Designing a minibinder against a terpene synthase-like protein

The target is a terpene synthase-like protein from Hylaeus volcanicus, possibly a single domain of it: MSLFVKMFVRLLQLFSNCKEDFAHLITNINLYYQIRDDYFNLYHKEFTTDTNFADDISSGTFTFPVIHAIRNHPEDQQIIHILRRRTKDFYMKRYCIELLEQFGSFDYTRATLEEMDKQIREEIQRLGGNPLLVKCMDDLLDWKQ

The starting design is a 63-residue minibinder: GTVRIRLRFRSGEVAEFDVDMDSPKEREDLRLALLAFAAIMEANRDDPDVQQVLRALGEALRN

Predicted structure:
């Protein structure tokens, strides 16, 4: 779980109980951030950085793209086996990522992020608009690059 | 270095986070979390607890 999610959940729990309408919005932003963080951990256009390369695979964490792949390809046990090994091997992790790509899990993740971004912006508007929060959501579109 | 951020509310509740300031990812996570939280708190600024949190966030963001 990213530092953002830990901070955002904790800070909002302490405060959002005063504004129930905002609690729903905040929950959705937090989920969006978690899915975005899962995406960034696994999806790489280029293998330019190995230091923290796919740490979620090394920890054996079942993240959003992995769950999609497992649910949609139950006949293939390779991803589950790789995660259970908690491997630090670069090539095994790279192979796992290539499986996720073949299974369309990154396409699905991108589509989910795009739909959630749309829904979050609509909710911000329904709550009266918040230009600073819209700017924060703009910053969180960096997964589209 | 690791920095601990601690926020204490009048309710007695405490929010506490350890941040690795040598990690670019944790610095960006912190920046985005503080900005998003400040935006929501500004919409609720009449609450005295919100005013206290906004002062603490303003100090953190200046660093």
């Amino acid at each position: 779980m990213s530092l953002f999610v830990k901070m955002f959940v904790r800070l909002l729990q302490l405060f959002s109980n005063c504004k129930e309408d905002f609690a729903h919005l905040i929950t959705n932003i937090n989920l969006y951030y978690q899915i975005r963080d899962d995406y960034f951990n696994l999806y790489h256009k280029e293998f330019t950085t190995d230091t923290n390369f796919a740490d979620d695979i090394s920890s054996g964490t079942f993240t959003f793209p992995v769950i999609h792949a497992i649910r949609n390809h139950p006949e293939d046990q390779q991803i589950i086996h790789i995660l259970r090994r908690r491997t630090k091997d670069f090539y095994m992790k790279r192979y796992c990522i290539e499986l996720l790509e073949q299974f369309g899990s990154f396409d699905y993740t991108r589509a989910t992020l795009e739909e959630m971004d749309k829904q979050i912006r609509e909710e911000i508007q329904r709550l009266g608009g918040n230009p600073l929060l819209v700017k924060c959501m703009d910053d969180l579109l960096d997964w589209k690059q | 270095g690791t920095v601990r951020i601690r926020l204490r509310f009048r309710s007695g509740e405490v929010a506490e986070f350890d941040v690795d300031m040598d990690s670019p990812k944790e610095r960006e996570d912190l920046r985005l979390a503080l900005l998003a939280f400040a935006a929501i708190m500004e919409a609720n600024r009449d609450d005295p607890d919100v005013q206290q949190v906004l002062r603490a966030l303003g100090e953190a963001l200046r660093n």

The site on the target is mostly helical. It includes nonpolar residues such as Phe4, Met7, Phe8, Leu11, Phe15, Ile29, Leu133 and Leu140, along with polar groups from Arg10, Tyr33, Arg36, Asp37, Asn130 and Asp139. All structures here are predictions, and every change in binding is computed from them rather than measured. Each trial alters the current lead, the best design so far.

Trial 1. L30I changes the branching of a side chain in the binder's first helix. Leu30 has no assignable contacts, because the starting design cannot be placed reliably on the target. The substitution is predicted to be neutral and is not kept. Ile30 is modelled against target Met7, but exchanging similar nonpolar residues apparently offers little.

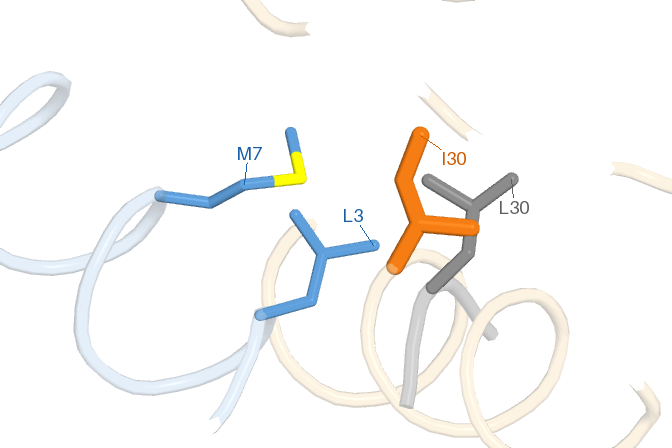
L30I near target Leu3 and Met7, with the old side chain in gray, the new one in orange and target residues in blue. In every panel, a dashed line is a polar contact in that particular model; the description keeps to bonds found in a majority of the models.

Trial 2. L32H replaces another first-helix leucine whose contacts are likewise unknown. This is predicted to improve binding, and the variant becomes the current lead. His32 lies against target Phe4, Tyr33 and Leu140 and forms a hydrogen bond with Tyr33. A ring that can both pack and hydrogen-bond probably suits this partly polar patch.

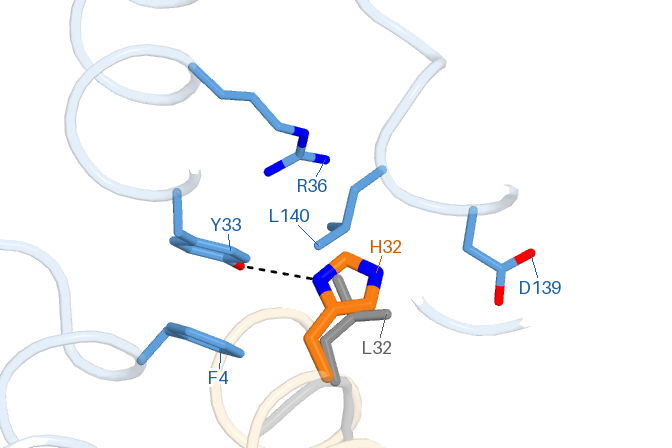
L32H among target Phe4, Tyr33, Arg36, Asp139 and Leu140.

Trial 3. F17K/R31A/N44S alters three parts of the binder. Phe17, on the second strand, rests on target Lys6, Met7 and Arg10; Arg31, in the first helix, grazes target Asp139; and Asn44, in a loop, meets target Phe22. The combination is predicted to be strongly deleterious and is discarded. No reliable binding arrangement remains. Trading an aromatic ring for a positive charge beside two basic target residues is a plausible cause, though the three effects cannot be separated.

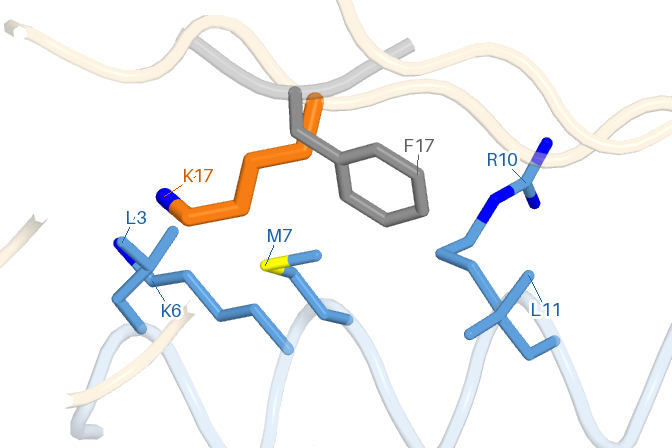
F17K, overlaid on the earlier design's pose, near target Lys6, Met7 and Arg10.

Trial 4. N44M puts a longer, nonpolar side chain at the loop position that touches target Phe22. Predicted binding is essentially unchanged, so Asn44 stays. Met44 reaches target Cys18 as well as Phe22, and other contacts appear, including binder Phe9 with target Phe15. Additional contacts do not necessarily make a better design.

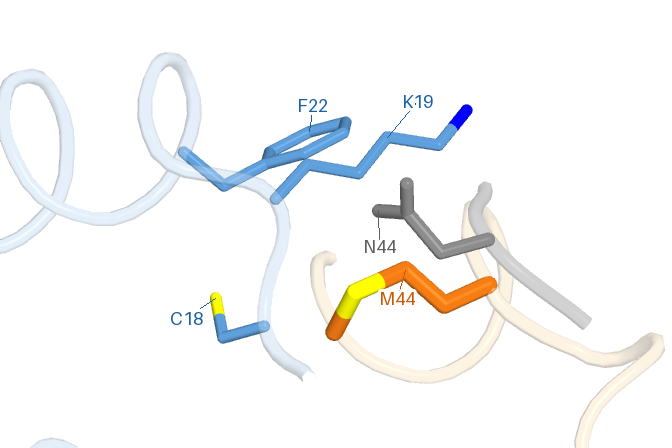
N44M beside target Cys18, Lys19 and Phe22.

Trial 5. A36M enlarges a first-helix alanine that contacts only target Phe8. The substitution is predicted to be beneficial and is carried forward. Met36 extends into a pocket formed by target Phe4, Phe8, Ile29, Leu133, Cys136, Met137 and Leu140. Filling this hydrophobic space likely outweighs the packing lost elsewhere, such as that of binder Phe37 against target Phe8.

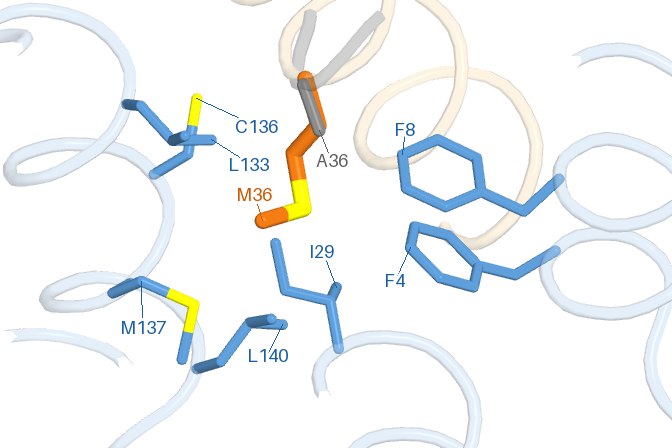
A36M with target Phe4, Phe8, Ile29, Leu133, Cys136, Met137 and Leu140.

Trial 6. N44H returns to the loop, where Asn44 now touches and hydrogen-bonds to target Lys19. It is predicted to improve binding greatly and joins the current lead. His44 contacts target Cys18 instead, while binder Phe9, Phe37 and Asp49 all gain contact with target Phe15, and Met36 loses target Met137 and Leu140. The gain may reflect this wider resettling of the binder, since the histidine's own contact hardly explains it.

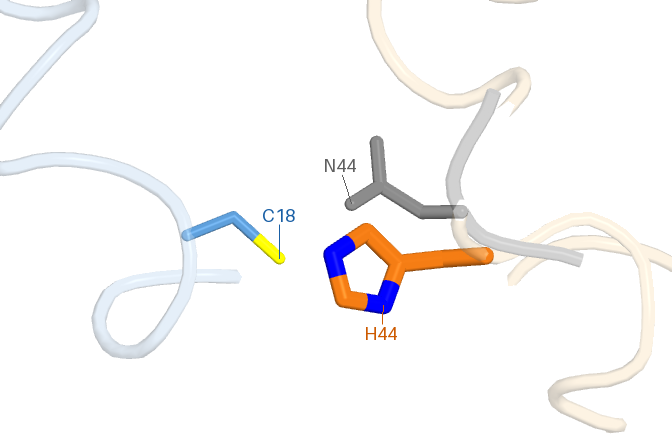
N44H beside target Cys18, with the old binder overlaid on the new pose.

Trial 7. H32M removes the ring that sits against target Phe4, Tyr33 and Leu140 and hydrogen-bonds to Tyr33. The change is predicted to impair binding, so His32 remains. Methionine keeps those neighbors and adds target Cys136, but lacks the hydrogen bond. With both leucine and methionine faring worse than histidine, that polar interaction probably matters.

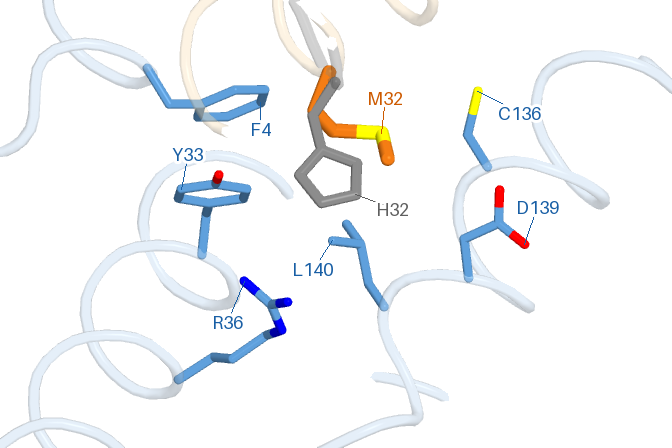
H32M near target Phe4, Tyr33, Cys136 and Leu140.

Trial 8. F17Y/F37Y/V50T introduces three hydroxyl groups. Beforehand, Phe17 touches target Met7 and Arg10, first-helix Phe37 touches target Phe8, Leu11 and Phe15, and second-helix Val50 touches target Phe15. The set is predicted to impair binding severely and is dropped. Tyr17 shifts toward target Leu3 and Lys6, Tyr37 hydrogen-bonds to the backbone of target Met7 but leaves Phe8 and Phe15, and Thr50 only brushes Phe15. Binder Val14 also loses its backbone hydrogen bond to target Arg10. Added polarity may disturb a largely nonpolar interface, but no single substitution can be blamed.

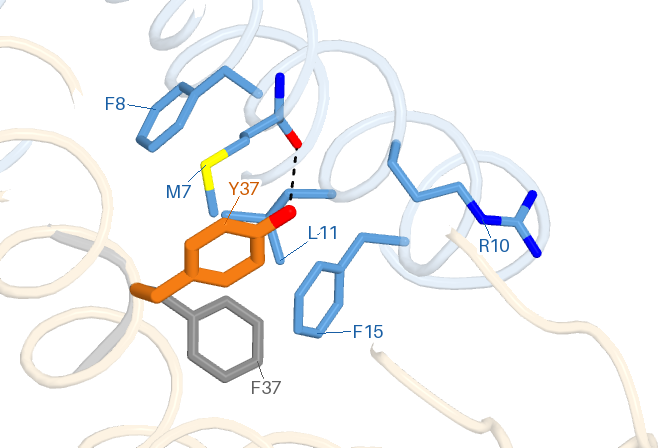
F37Y with target Met7, Phe8, Arg10, Leu11 and Phe15.

Trial 9. M36A shortens the side chain lodged among target Phe4, Phe8, Ile29, Leu133 and Cys136. This reversal is predicted to be strongly deleterious, and Met36 is retained. Alanine reaches only the two phenylalanines. Together with trial 5, this suggests that the pocket needs substantial nonpolar bulk.

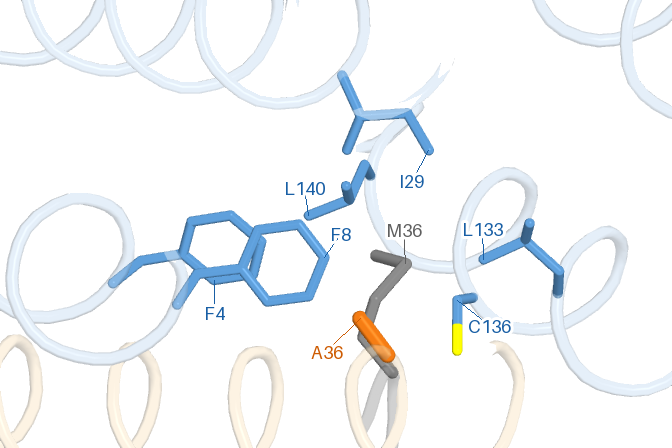
M36A among target Phe4, Phe8, Ile29, Leu133 and Cys136.

Trial 10. M21T/M36F/I40L changes a loop methionine with no stable target contact, the pocket residue Met36, and first-helix Ile40, which meets target Ile26 and Leu133. Together they are predicted to improve binding, and all three are kept. Thr21 still has no lasting partner. Phe36 retains the methionine's contacts and adds target Met137 and Leu140, while Leu40 adds target Phe8. Fuller hydrophobic packing is the likely reason, although each substitution's share is unknown.

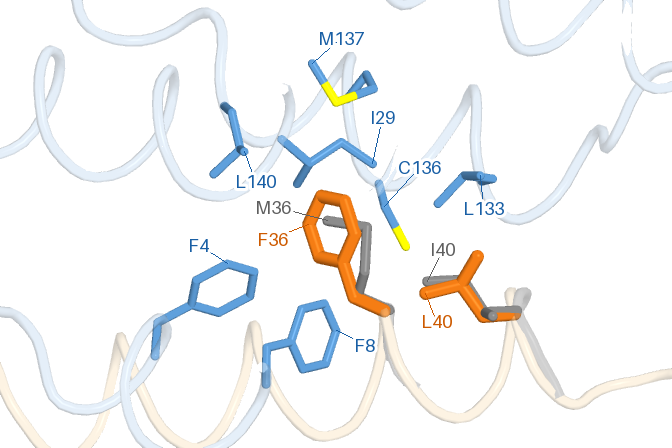
M36F/I40L with target Phe4, Phe8, Ile29, Leu133, Met137 and Leu140.

Trial 11. L40W places a large aromatic group where leucine contacts target Phe8, Ile26 and Leu133. The predicted effect is deleterious, and Leu40 stays. Trp40 keeps target Ile26 and finds Leu12 but gives up Phe8 and Leu133, while binder Met41 loses target Cys18. The indole seems too bulky to sit where leucine does.

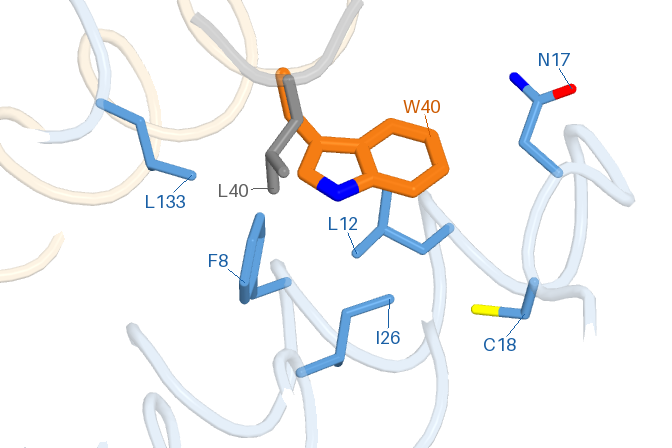
L40W near target Phe8, Leu12, Cys18, Ile26 and Leu133.

Trial 12. H44Q replaces the histidine that now rests on target Cys18 and hydrogen-bonds to its backbone. The substitution is predicted to be neutral, leaving the current lead unchanged. Gln44 makes no persistent contact; binder Met41 loses target Cys18, and binder Leu40 gains target Leu12. The histidine's direct contacts thus appear dispensable here, a further reason not to credit them with the gain in trial 6.

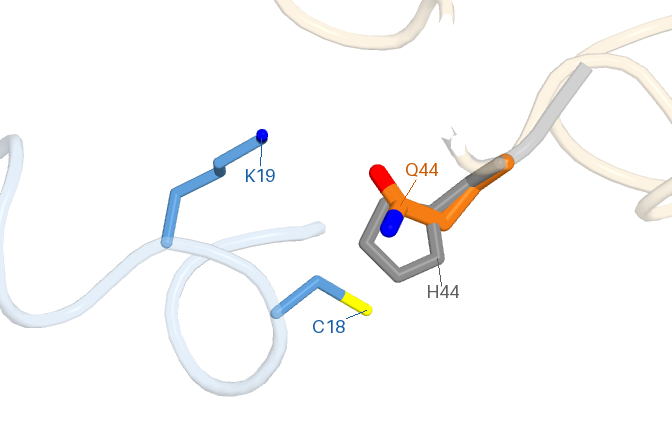
H44Q beside target Cys18 and Lys19.

Trial 13. F17V shrinks the strand residue lying across target Met7, Arg10 and Leu11. It is predicted to impair binding and is not adopted. Val17 reaches only Met7. Binder Val14 loses its hydrogen bond to target Arg10, and binder Phe9 and Phe37 separate from target Phe15. The large ring probably helps seat this whole side of the binder.

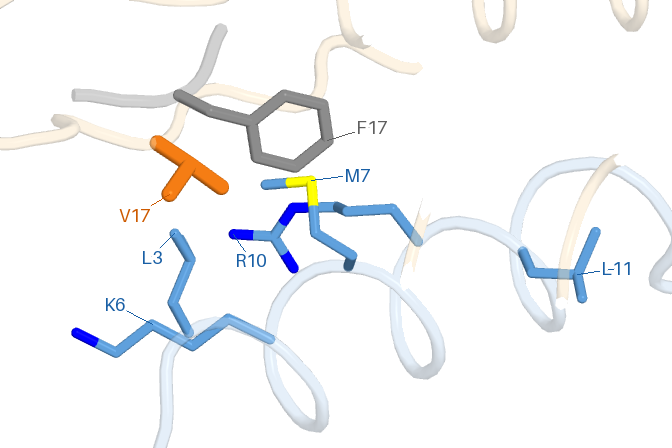
F17V near target Met7, Arg10 and Leu11.

Trial 14. F36M/L40K/V53I alters Phe36 in the pocket, Leu40 against target Phe8, Ile26 and Leu133, and second-helix Val53 against target Leu11 and Phe15. This set is predicted to be highly deleterious and is rejected. The binder can no longer be placed with confidence. Since methionine served at position 36 earlier and V53I is conservative, burial of the lysine's charge is the main suspect, though it is not tested alone.

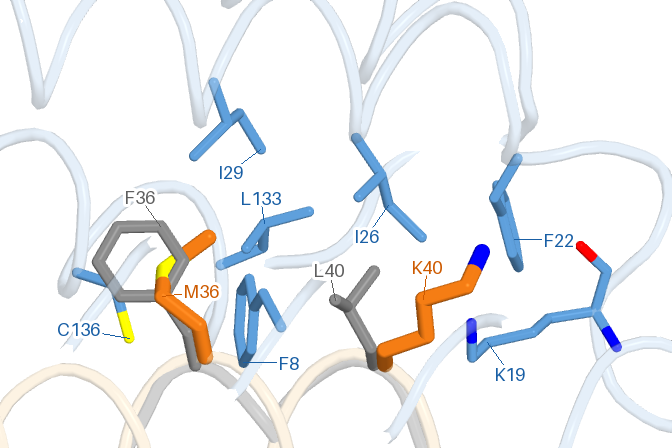
F36M/L40K, overlaid on the earlier design's pose, near target Phe8, Ile26, Ile29 and Leu133.

Trial 15. F37D exchanges a ring contacting target Leu11 and Phe15 for a short acidic side chain. The substitution is predicted to impair binding, so Phe37 is kept. Asp37 holds only Leu11, and binder Phe9 also parts from target Phe15. New contacts elsewhere, such as binder Met41 with target Leu11, apparently cannot offset a carboxylate on this nonpolar surface.

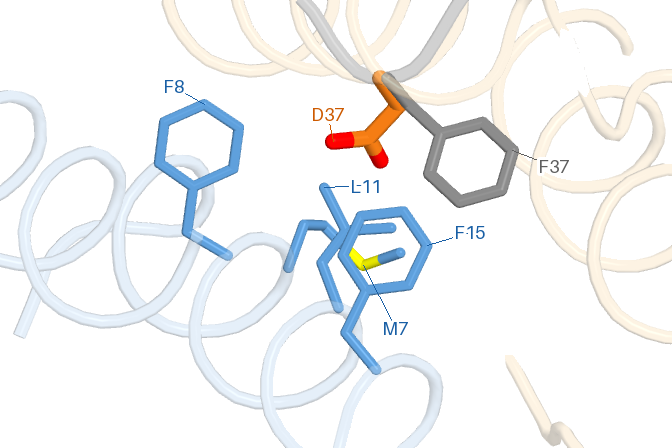
F37D with target Met7, Phe8, Leu11 and Phe15.

Trial 16. F36D makes the same exchange in the pocket lined by target Phe4, Phe8, Ile29, Leu133 and their neighbors. It is predicted to be strongly deleterious and is discarded. No dependable model of the complex emerges. Aspartate would both leave the pocket largely empty and bury a charge, which may explain the heavier cost than at position 37.

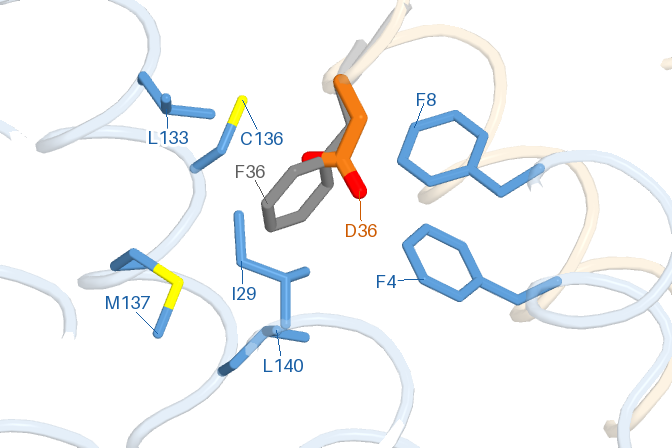
F36D, overlaid on the earlier design's pose, among target Phe4, Phe8, Ile29 and Leu133.

Trial 17. A39Y enlarges a first-helix alanine that touches target Leu132 and Leu133 and hydrogen-bonds through its backbone to target Asn130. The change is predicted to impair binding, and Ala39 stays. Tyr39 preserves these interactions and adds target Cys136, so the contacts do not explain the loss.

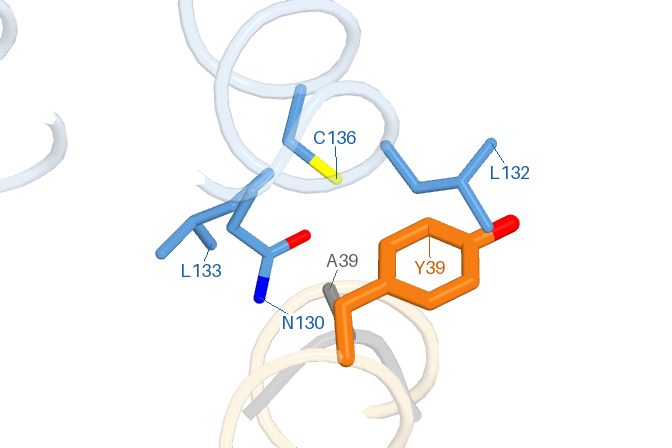
A39Y beside target Asn130, Leu132, Leu133 and Cys136.

Trial 18. L30P puts proline into the first helix, where Leu30 now leans on target Met7. This is predicted to impair binding greatly and is not carried forward. The binder's placement becomes uncertain. Proline lacks the backbone amide hydrogen used in a helix, so it probably distorts the segment bearing His32 and Phe36. Isoleucine, neutral in trial 1, retains that hydrogen.

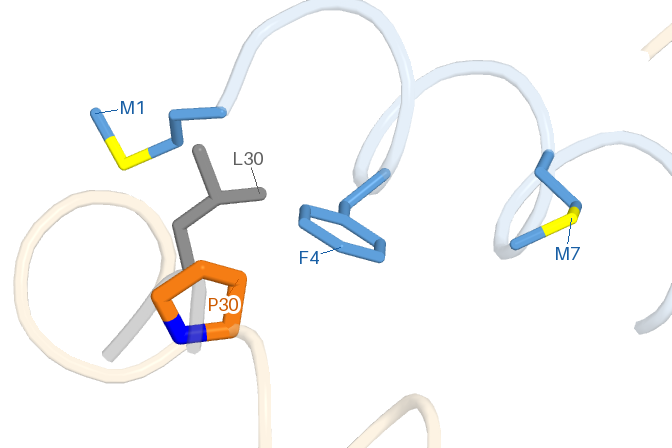
L30P near target Met1, Phe4 and Met7.

Trial 19. D18Q removes the charge from a second-strand residue that only skims target Leu3. The substitution is predicted to be neutral, and Asp18 remains. Gln18 is just as marginal a neighbor of Leu3, so this side chain probably contributes little to the interface.

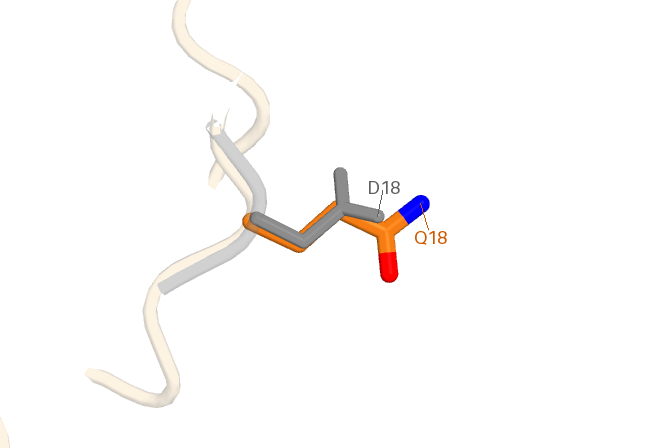
D18Q, with no target residue near enough to be drawn.

The best design overall is the one from trial 10, which carries M21T/L32H/A36F/I40L/N44H relative to the start and is predicted to bind far better than it: GTVRIRLRFRSGEVAEFDVDTDSPKEREDLRHALLFFAALMEAHRDDPDVQQVLRALGEALRN

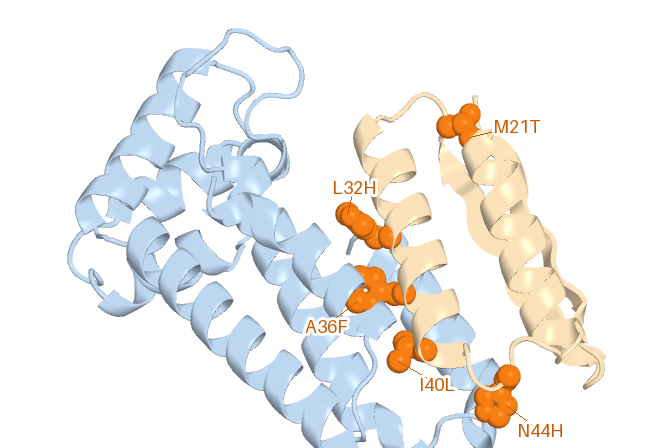
The final complex, with the target in pale blue, the binder in pale orange and side chains that differ from the start as orange spheres.

For this target, the predictions favor a binder helix that delivers a large hydrophobic side chain from position 36 into the pocket around target Phe4, Phe8, Ile29 and Leu133. Methionine does better than alanine there, and the best design uses phenylalanine, with a medium-sized aliphatic residue beside it at position 40. Position 32 favors histidine, which combines packing with a hydrogen bond to target Tyr33. Nearby, binder Lys25, Glu28 and Arg31 form modelled salt bridges with target Asp37, Arg36 and Asp139, respectively, although none is tested alone.

The predictions also favor covering target Met7, Leu11 and Phe15, using phenylalanines at binder positions 17 and 37 alongside Phe9, Val50 and Val53. At loop position 44, histidine is preferred to asparagine, and glutamine does about as well as histidine. The changes to avoid are charge on the hydrophobic face, small side chains at positions 17 and 36, bulky rings such as tyrosine at 39 or tryptophan at 40, several added hydroxyls across the nonpolar contacts, and proline within the first helix.